Minibinder substitutions against a clostridial HicB-like antitoxin

The target is the HicB-like antitoxin of toxin-antitoxin system domain-containing protein from Clostridia.

Target sequence: MYESNYIFPAIIEYLGEKDYNVSFVDLNIMTYGQSLAEAFDMAEDALKLEIFDLYSDKLEIPKATDVKDITVKEGQTLILVKVKLMDILKEYDNKAVKKTLTIPSWLDKLGDEHKVNYSQILQEALKEKFKVN

Starting binder sequence: MKKVIGVKVMIKRIEPLEGGRIEVEFRVRVILRDVETGEEDKALATIRLVVLEKDFSRIARQLFEEAMKRAKEEVEEELRQ

This is the structural model for those sequences.
């Protein structure tokens, strides 16, 4: 069972100059940035990709360590990185699937007359219904 | 024509090798924009670099930057084909 949202702690370590290393407490991934803002963005991107890899391979996603159990050393900043599974899937799982549908004849004739792309209209309607882009 | 507008990198794993070496596996997202349509796309590259373990902490930034550079070059070469 996969959650709709994931929050994982990461540690940003400032190493001087424009060096920010990012490591995740519960996941064996690391990244880096040349500013605090970039390090945060890179952490989000790394987490999205790791969650997608685990999801795609049908592997268990580890339980996040509770913030109170994490020791932050001098020079380190603890951040919480949140990602939404739906955003991850939208970004990485874009394969098309076929759906067989029935609609009233008058709508079919109208759509045919205007040479409508039924698939595109369906996608737009679903995105609007669920408030996604 | 697609143009690279960003590169994002992470270390996916570190594998020990003989002789005090490690293989560092990077996953790199190369973000592209079609200059005519404005649409964005992503290419995912895997880059593996071998270094001495004792050197890793000292050169980590350079390794990230090298992985990003190689991934960008690899994607750009594929776009020319």
């Amino acid at each position: 069972m996969y959650e709709s949202n994931y929050i994982f702690p990461a540690i940003i370590e400032y190493l001087g100059e424009k060096d920010y290393n990012v490591s995740f407490v519960d996941l064996n991934i690391m990244t880096y940035g040349q500013s605090l803002a970039e390090a945060f963005d890179m952490a989000e991107d790394a987490l999205k990709l790791e969650i997608f890899d685990l999801y795609s391979d049908k592997l268990e996603i580890p339980k996040a360590t509770d913030v109170k159990d994490i020791t932050v050393k001098e020079g380190q900043t603890l951040i919480l990185v949140k990602v939404k599974l739906m955003d991850i899937l939208k970004e990485y799982d874009n394969k098309a699937v076929k759906k067989t549908l029935t609609i009233p004849s008058w709508l079919d004739k109208l759509g045919d007359e205007h040479k409508v792309n039924y698939s595109q209209i369906l996608q737009e309607a679903l995105k609007e219904k669920f408030k996604v882009n | 024509m697609k143009k690279v507008i960003g590169v994002k990198v992470m270390i996916k794993r570190i594998e020990p090798l003989e002789g005090g070496r490690i293989e560092v596996e990077f996953r790199v997202r190369v973000i592209l924009r079609d200059v005519e349509t404005g649409e964005e796309d992503k290419a995912l590259a895997t880059i593996r670099l071998v270094v001495l373990e004792k050197d890793f902490s000292r050169i980590a930034r350079q390794l990230f930057e090298e992985a990003m550079k190689r991934a960008k070059e690899e994607v750009e070469e594929e776009l020319r084909q």

All structures and effects on binding described here are computed predictions, and none has been tested by experiment.

1. K12I: predicted binding deteriorates sharply versus the starting design. In the binder's first strand, K12 forms salt bridges with the target's E50 and D53. Isoleucine has no charge to offer these acidic residues, which may be why the mutant cannot be placed reliably on the target. K12 stays.

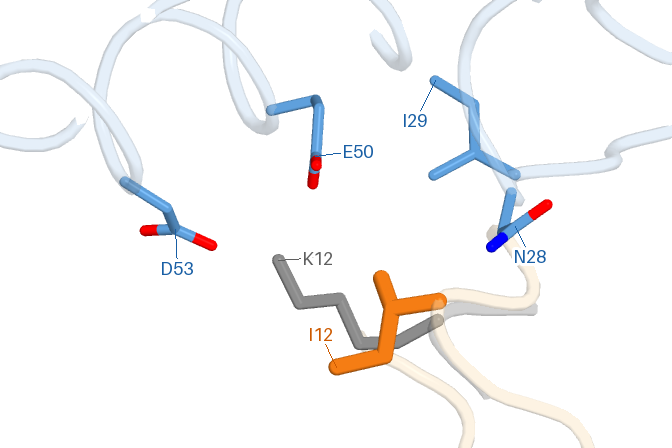
K12I near target residues E50 and D53, with the old side chain in gray, the new one in orange and the target's residues in blue. The close-ups each come from a single predicted structure, whose polar contacts are dashed; the text counts only contacts that most of the models share.

2. Relative to the starting design, K42R is predicted to give a roughly equivalent binder. In the binder's third strand, lysine and arginine each lie against the target's E91 and form a salt bridge with it, although the mutant loses the contact between binder L44 and target L49. One long, positive side chain seems to serve about as well as the other, and the substitution is not kept.

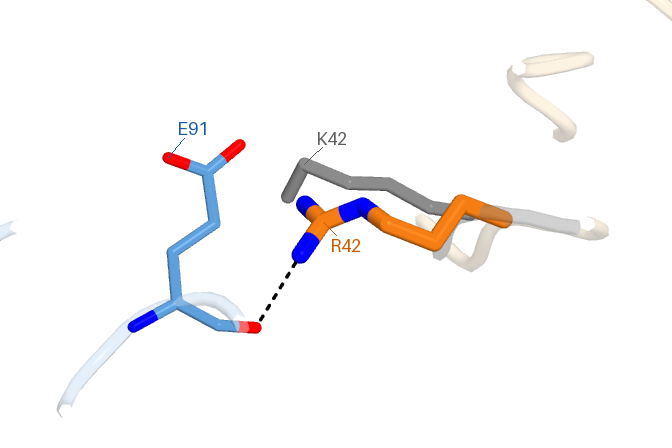
K42R beside the target's E91.

3. With M68F, the binder is expected to hold the target less tightly than the starting design does. M68, in the binder's first helix, rests against the target's Y32. A rigid ring may fit here less easily than flexible methionine, but the mutant has no dependable bound model in which to check this. M68 is retained.

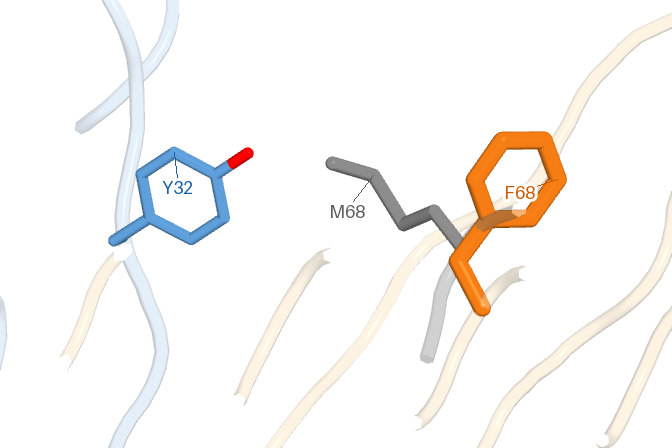
M68F beside the target's Y32.

4. Predicted binding strength for the V9A mutant is much higher than for the starting design. This first-strand position hydrogen bonds to the target's T31 through its backbone, with either side chain. The changes lie elsewhere: binder K8 trades packing against target D45 for a salt bridge, binder M10 reaches target E50, and binder L44 meets target Y92. The smaller side chain may let the sheet settle closer to the target. V9A is carried forward.

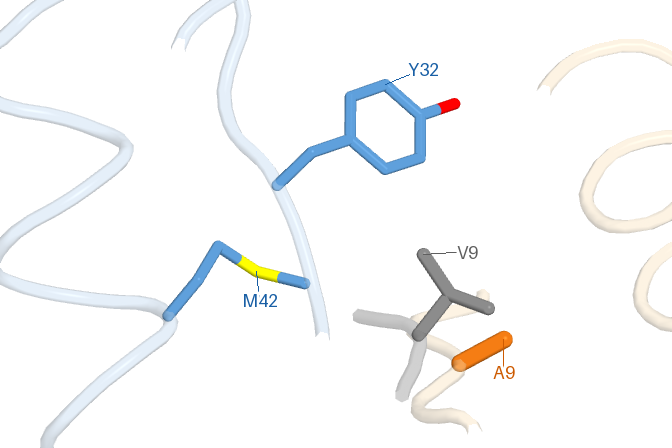
V9A with the target's Y32 and M42.

5. M10R: computed binding deteriorates greatly versus the best design so far. M10, in the binder's first strand, nestles among the target's I29, A46, L49 and E50. With arginine, no reliable complex emerges. Burying a charge in this largely nonpolar site probably costs more than the nearby glutamate can repay, and the substitution is dropped.

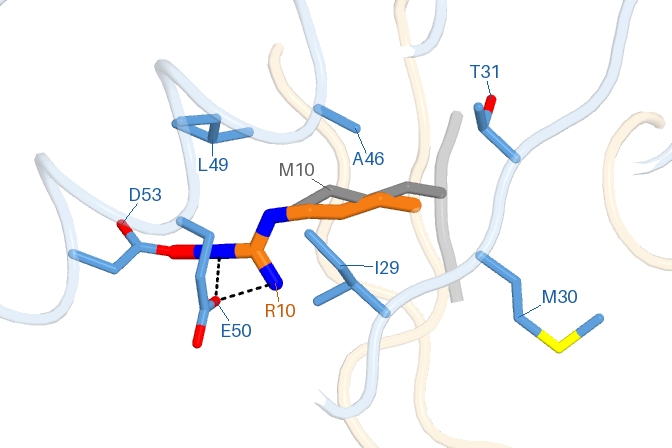
M10R among target residues I29, A46, L49 and E50.

6. Relative to the best design so far, K8W makes a much poorer binder in the prediction. K8, in the first strand, touches the target's M42 and pairs with its D45. Tryptophan lies against target M42, D45 and A46 but cannot form the salt bridge. Binder M10 also loses target E50, and binder K42 and L44 lose target Y92, suggesting that the bulky ring disturbs the wider fit. K8 stays.

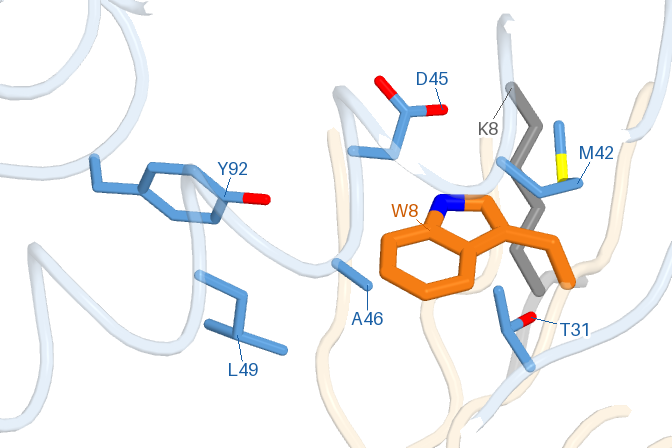
K8W with the target's M42, D45 and A46.

7. With R61Y, the modeled binder appears to bind far less tightly than the best design so far. From the binder's helix, R61 contacts the target's Y32, forms a salt bridge with its D19 and hydrogen bonds to its N21. Tyrosine keeps only the Y32 contact, and binder R27 parts from target L49. Aromatic packing seems a poor replacement for the polar interactions, and R61 remains.

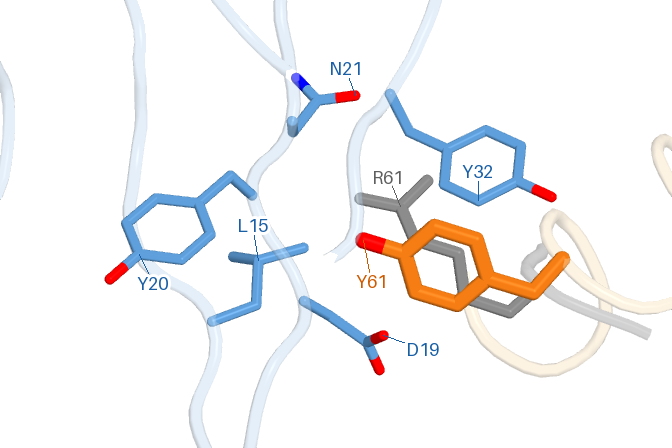
R61Y near target residues D19, N21 and Y32.

8. Computed binding strength for the K42D mutant is lower than for the best design so far. Binder K42 at this stage touches the target's E91 and Y92 and forms a salt bridge with the glutamate. Aspartate preserves the Y92 contact but puts a negative charge close to E91, probably turning attraction into repulsion. It is not adopted.

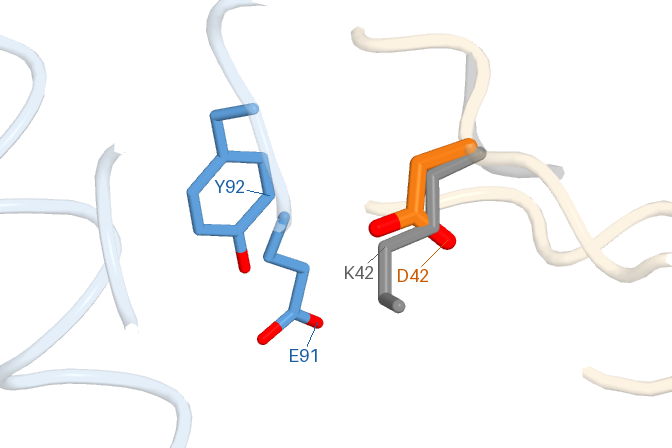
K42D beside the target's E91 and Y92.

9. R29L: predicted binding falls steeply versus the best design so far. R29, in the binder's second strand, lies along the target's D45 and L49, whereas leucine only grazes the target's Y92. Binder L44 also loses Y92, and binder R61 loses its hydrogen bond to target N21. Leucine is probably too short and too nonpolar for this partly acidic surface. R29 stays.

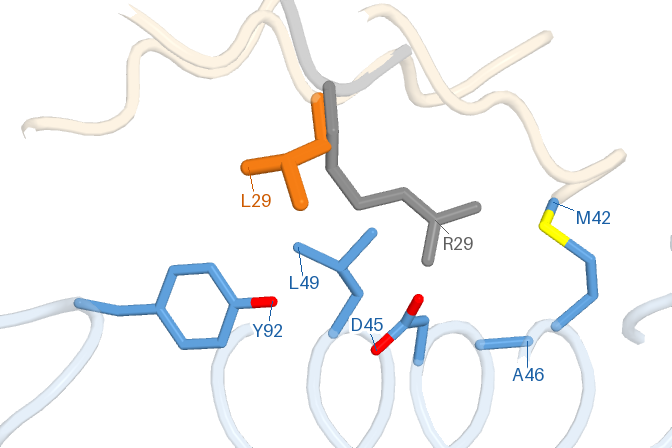
R29L with target residues D45, L49 and Y92.

10. Relative to the best design so far, I11F is predicted to make a poorer binder. I11, in the binder's first strand, pairs backbone to backbone with the target's strand residue M30 and also packs against it. Phenylalanine does the same, and the only contact lost is between binder M10 and target E50. The contacts do not clearly explain the decline, and I11 is retained.

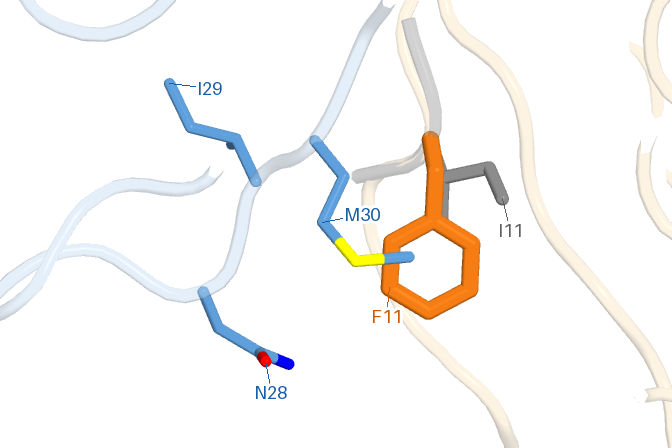
I11F alongside the target's N28, I29 and M30.

11. With K42W, the binder is expected to bind less tightly than the best design so far. Tryptophan leans on the target's Y92 but gives up lysine's interactions with target E91. Binder K8 gains packing against target D45, while binder M10, L44 and R61 lose their links to target E50, Y92 and N21, respectively. A large ring apparently does not compensate for leaving E91 without this polar partner. The mutant is set aside.

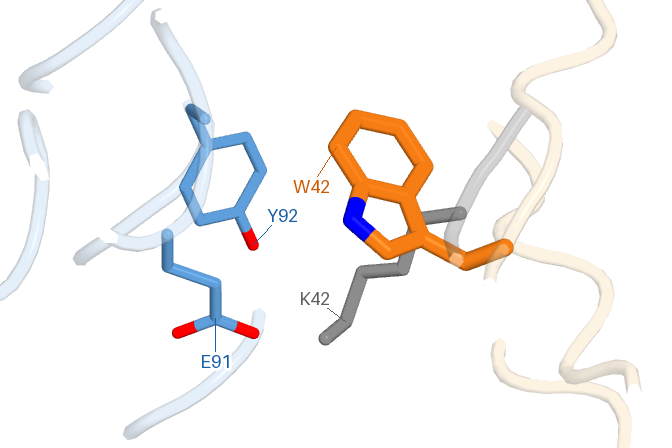
K42W next to target residues E91 and Y92.

12. Modeled binding strength for the A9L mutant is far lower than for the best design so far. Binder A9 bonds to the target's T31 through its backbone, and with leucine the binder finds no convincing position on the target. Since alanine also outperforms valine, the likely reason is a lack of room for larger side chains as the first strand approaches the target. A9 stays.

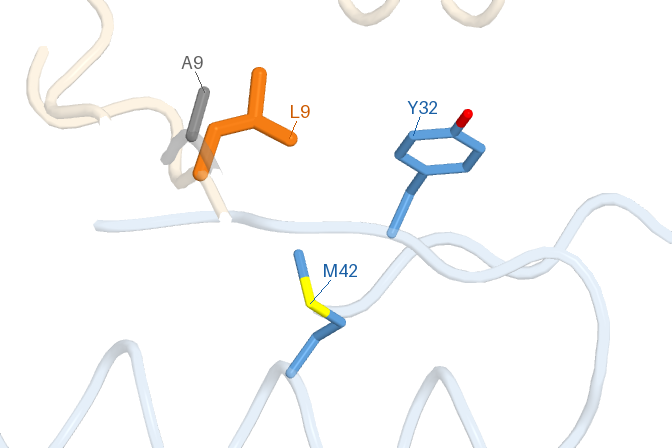
A9L with the target's Y32 and M42.

13. F64I: predicted binding deteriorates severely versus the best design so far. F64, in the binder's helix, covers the target's T31 and Y32, while isoleucine reaches only Y32. Binder R27 also loses target L49, and binder R61 no longer hydrogen bonds to target N21. The broad, flat ring probably fills the space over this target strand better than a smaller, branched side chain. F64 is kept.

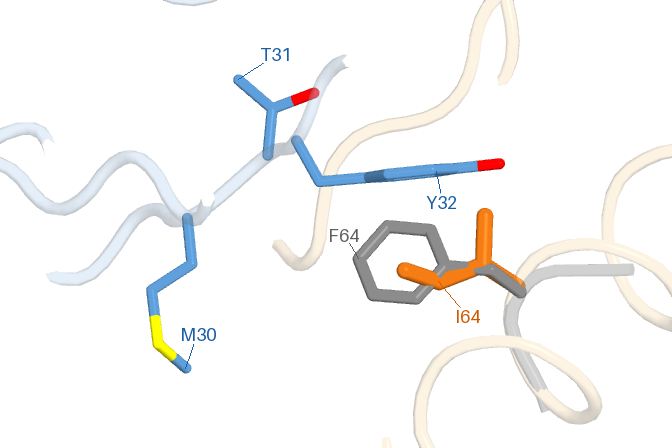
F64I near target residues M30, T31 and Y32.

14. Relative to the best design so far, M10Y is predicted to make a better binder. Tyrosine keeps methionine's contacts with the target's I29, A46, L49 and E50, and adds hydrogen bonds to the side chain and backbone of E50. Binder K12 now packs against that glutamate too. Unlike arginine, tyrosine seems to suit both parts of the site, with a ring for the nonpolar surface and an uncharged hydroxyl for the polar edge. M10Y is carried forward with V9A.

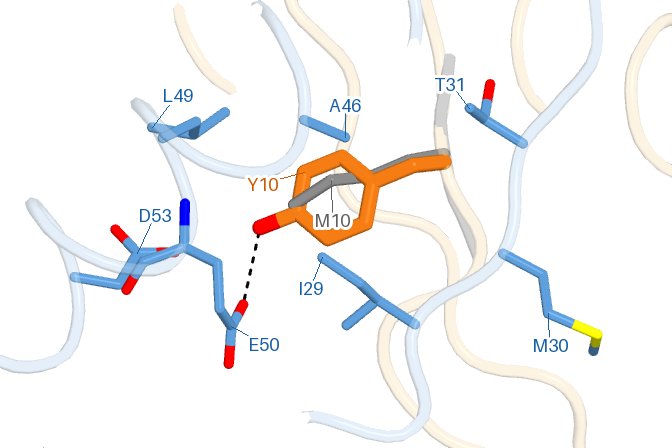
M10Y among the target's I29, A46, L49 and E50.

15. With A60R, the modeled binder appears to bind about as tightly as the best design so far. A60, in the binder's helix, has no consistent contact with the target. Arginine forms a salt bridge with target D19 and touches and hydrogen bonds to target N21. However, binder R61 gives up its own bonds to those residues and turns to the backbone of target E17 and K18. The new arginine seems mostly to take over its neighbor's role, and it is not kept.

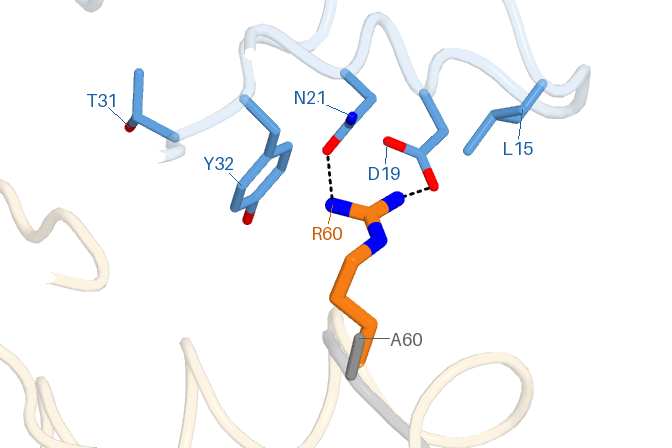
A60R near target residues L15, D19 and N21.

16. Predicted binding strength for the K42N mutant is higher than for the best design so far. In that design, binder K42 touches the target's E91 and Y92 and hydrogen bonds to the E91 backbone, with no salt bridge. Asparagine hydrogen bonds to E91 and stays against Y92. A compact, neutral amide may engage the glutamate without aspartate's repulsion or tryptophan's bulk, and with less flexibility to lose than lysine or arginine. K42N joins V9A and M10Y.

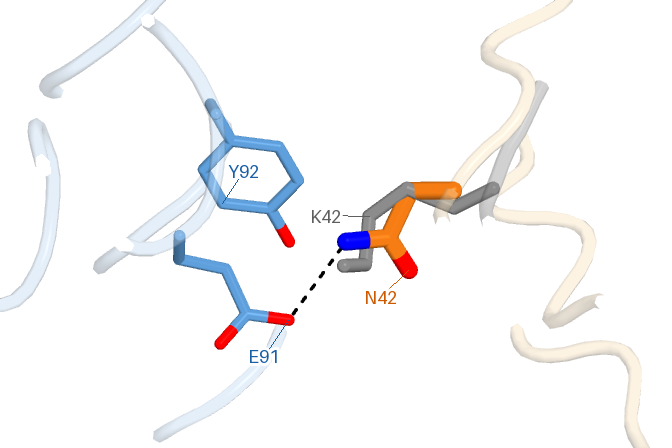
K42N beside the target's E91 and Y92.

17. R29Y: computed binding deteriorates sharply versus the best design so far. Binder R29 now forms salt bridges with the target's D45 and E91 and rests against its Y92. Tyrosine lies against target L49 and F52 instead. Binder K8 and N42 find new polar contacts around target E91 and Y92, but K8 leaves target M42, and the hydrogen bonds from binder A9 to target T31 and from binder Y10 to the target's E50 backbone disappear. As with leucine, removing the long, positive side chain seems to unsettle other contacts. R29 remains.

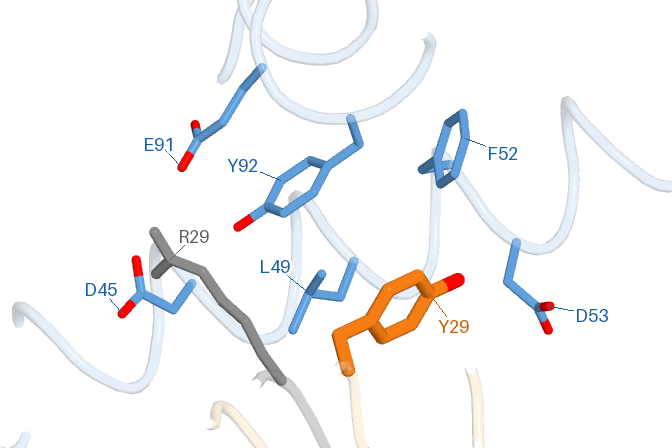
R29Y with target residues D45, L49, F52, E91 and Y92.

18. Relative to the best design so far, L44P is expected to make a far poorer binder. L44, in the binder's third strand, sits against the target's L49, F52 and Y92. Proline makes no lasting contact, and the binder moves on the target. New contacts form, including one from binder Y10 to target D53, but others go, including binder A9's hydrogen bond to target T31. Proline lacks a backbone NH and probably distorts the strand as well as removing the nonpolar packing. L44 stays.

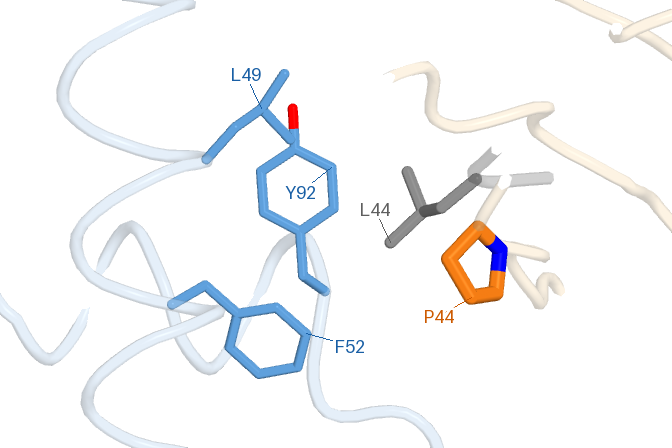
L44P near the target's L49, F52 and Y92.

19. With K12H, the binder is predicted to bind less tightly than the best design so far. Binder K12 lies against the target's E50 and forms salt bridges with it and with target D53, while histidine only hydrogen bonds to E50. Binder R29 gains a hydrogen bond to target Y92, and binder R27 loses target L49. Shorter and mostly uncharged, histidine seems to replace only part of what lysine provides. K12 is retained.

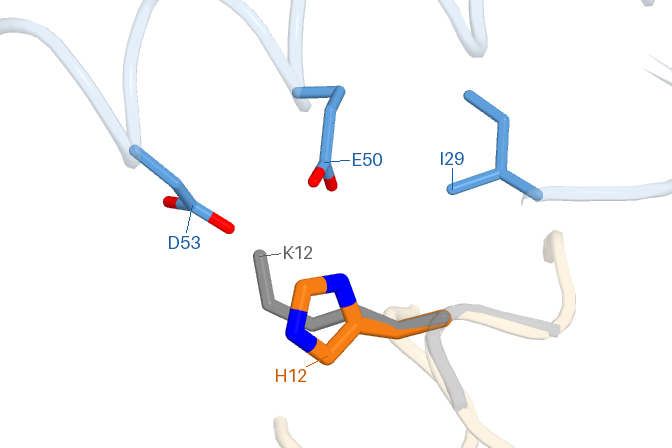
K12H with target residues I29, E50 and D53.

The best design overall combines V9A, M10Y and K42N. It is predicted to bind far better than the starting design, and its interface is modeled with confidence.

Final binder sequence: MKKVIGVKAYIKRIEPLEGGRIEVEFRVRVILRDVETGEEDNALATIRLVVLEKDFSRIARQLFEEAMKRAKEEVEEELRQ

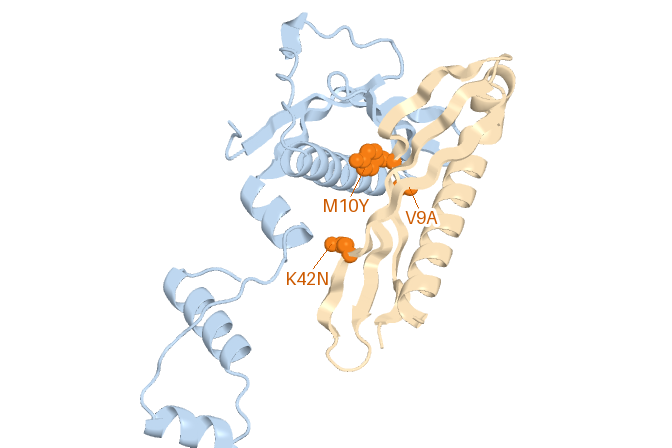
The final complex, with the target in pale blue, the binder in pale orange and the side chains that differ from the start as orange spheres.

The predictions favor a binder whose first strand lies along the target's M30 and T31, held by backbone hydrogen bonds from binder positions 9 and 11. Of the residues tried, small alanine does best at 9, and isoleucine is preferred to phenylalanine at 11. Between them, position 10 favors tyrosine, which packs among the target's I29, A46 and L49 while hydrogen bonding to its E50. Further packing comes from binder L44 against target L49, F52 and Y92, and from the ring of binder F64 over target T31 and Y32.

Around this center, the models favor long, positive side chains facing the target's acidic residues: binder K8 at target D45, binder K12 at target E50 and D53, binder R29 at target D45 and E91, and binder R61 at target D19. Binder R27 also pairs with target D53, though no mutant tests it. Positive charge does not help everywhere, since an extra arginine at binder position 60 brings no clear gain and position 42 does best with neutral asparagine.

For predicted binding, the changes to avoid in the binder are larger side chains at 9, arginine in the nonpolar site at 10, aspartate or tryptophan at 42, proline in the strand at 44, isoleucine in place of the ring at 64, phenylalanine at 11 or 68, and uncharged replacements at 8, 12, 29 or 61.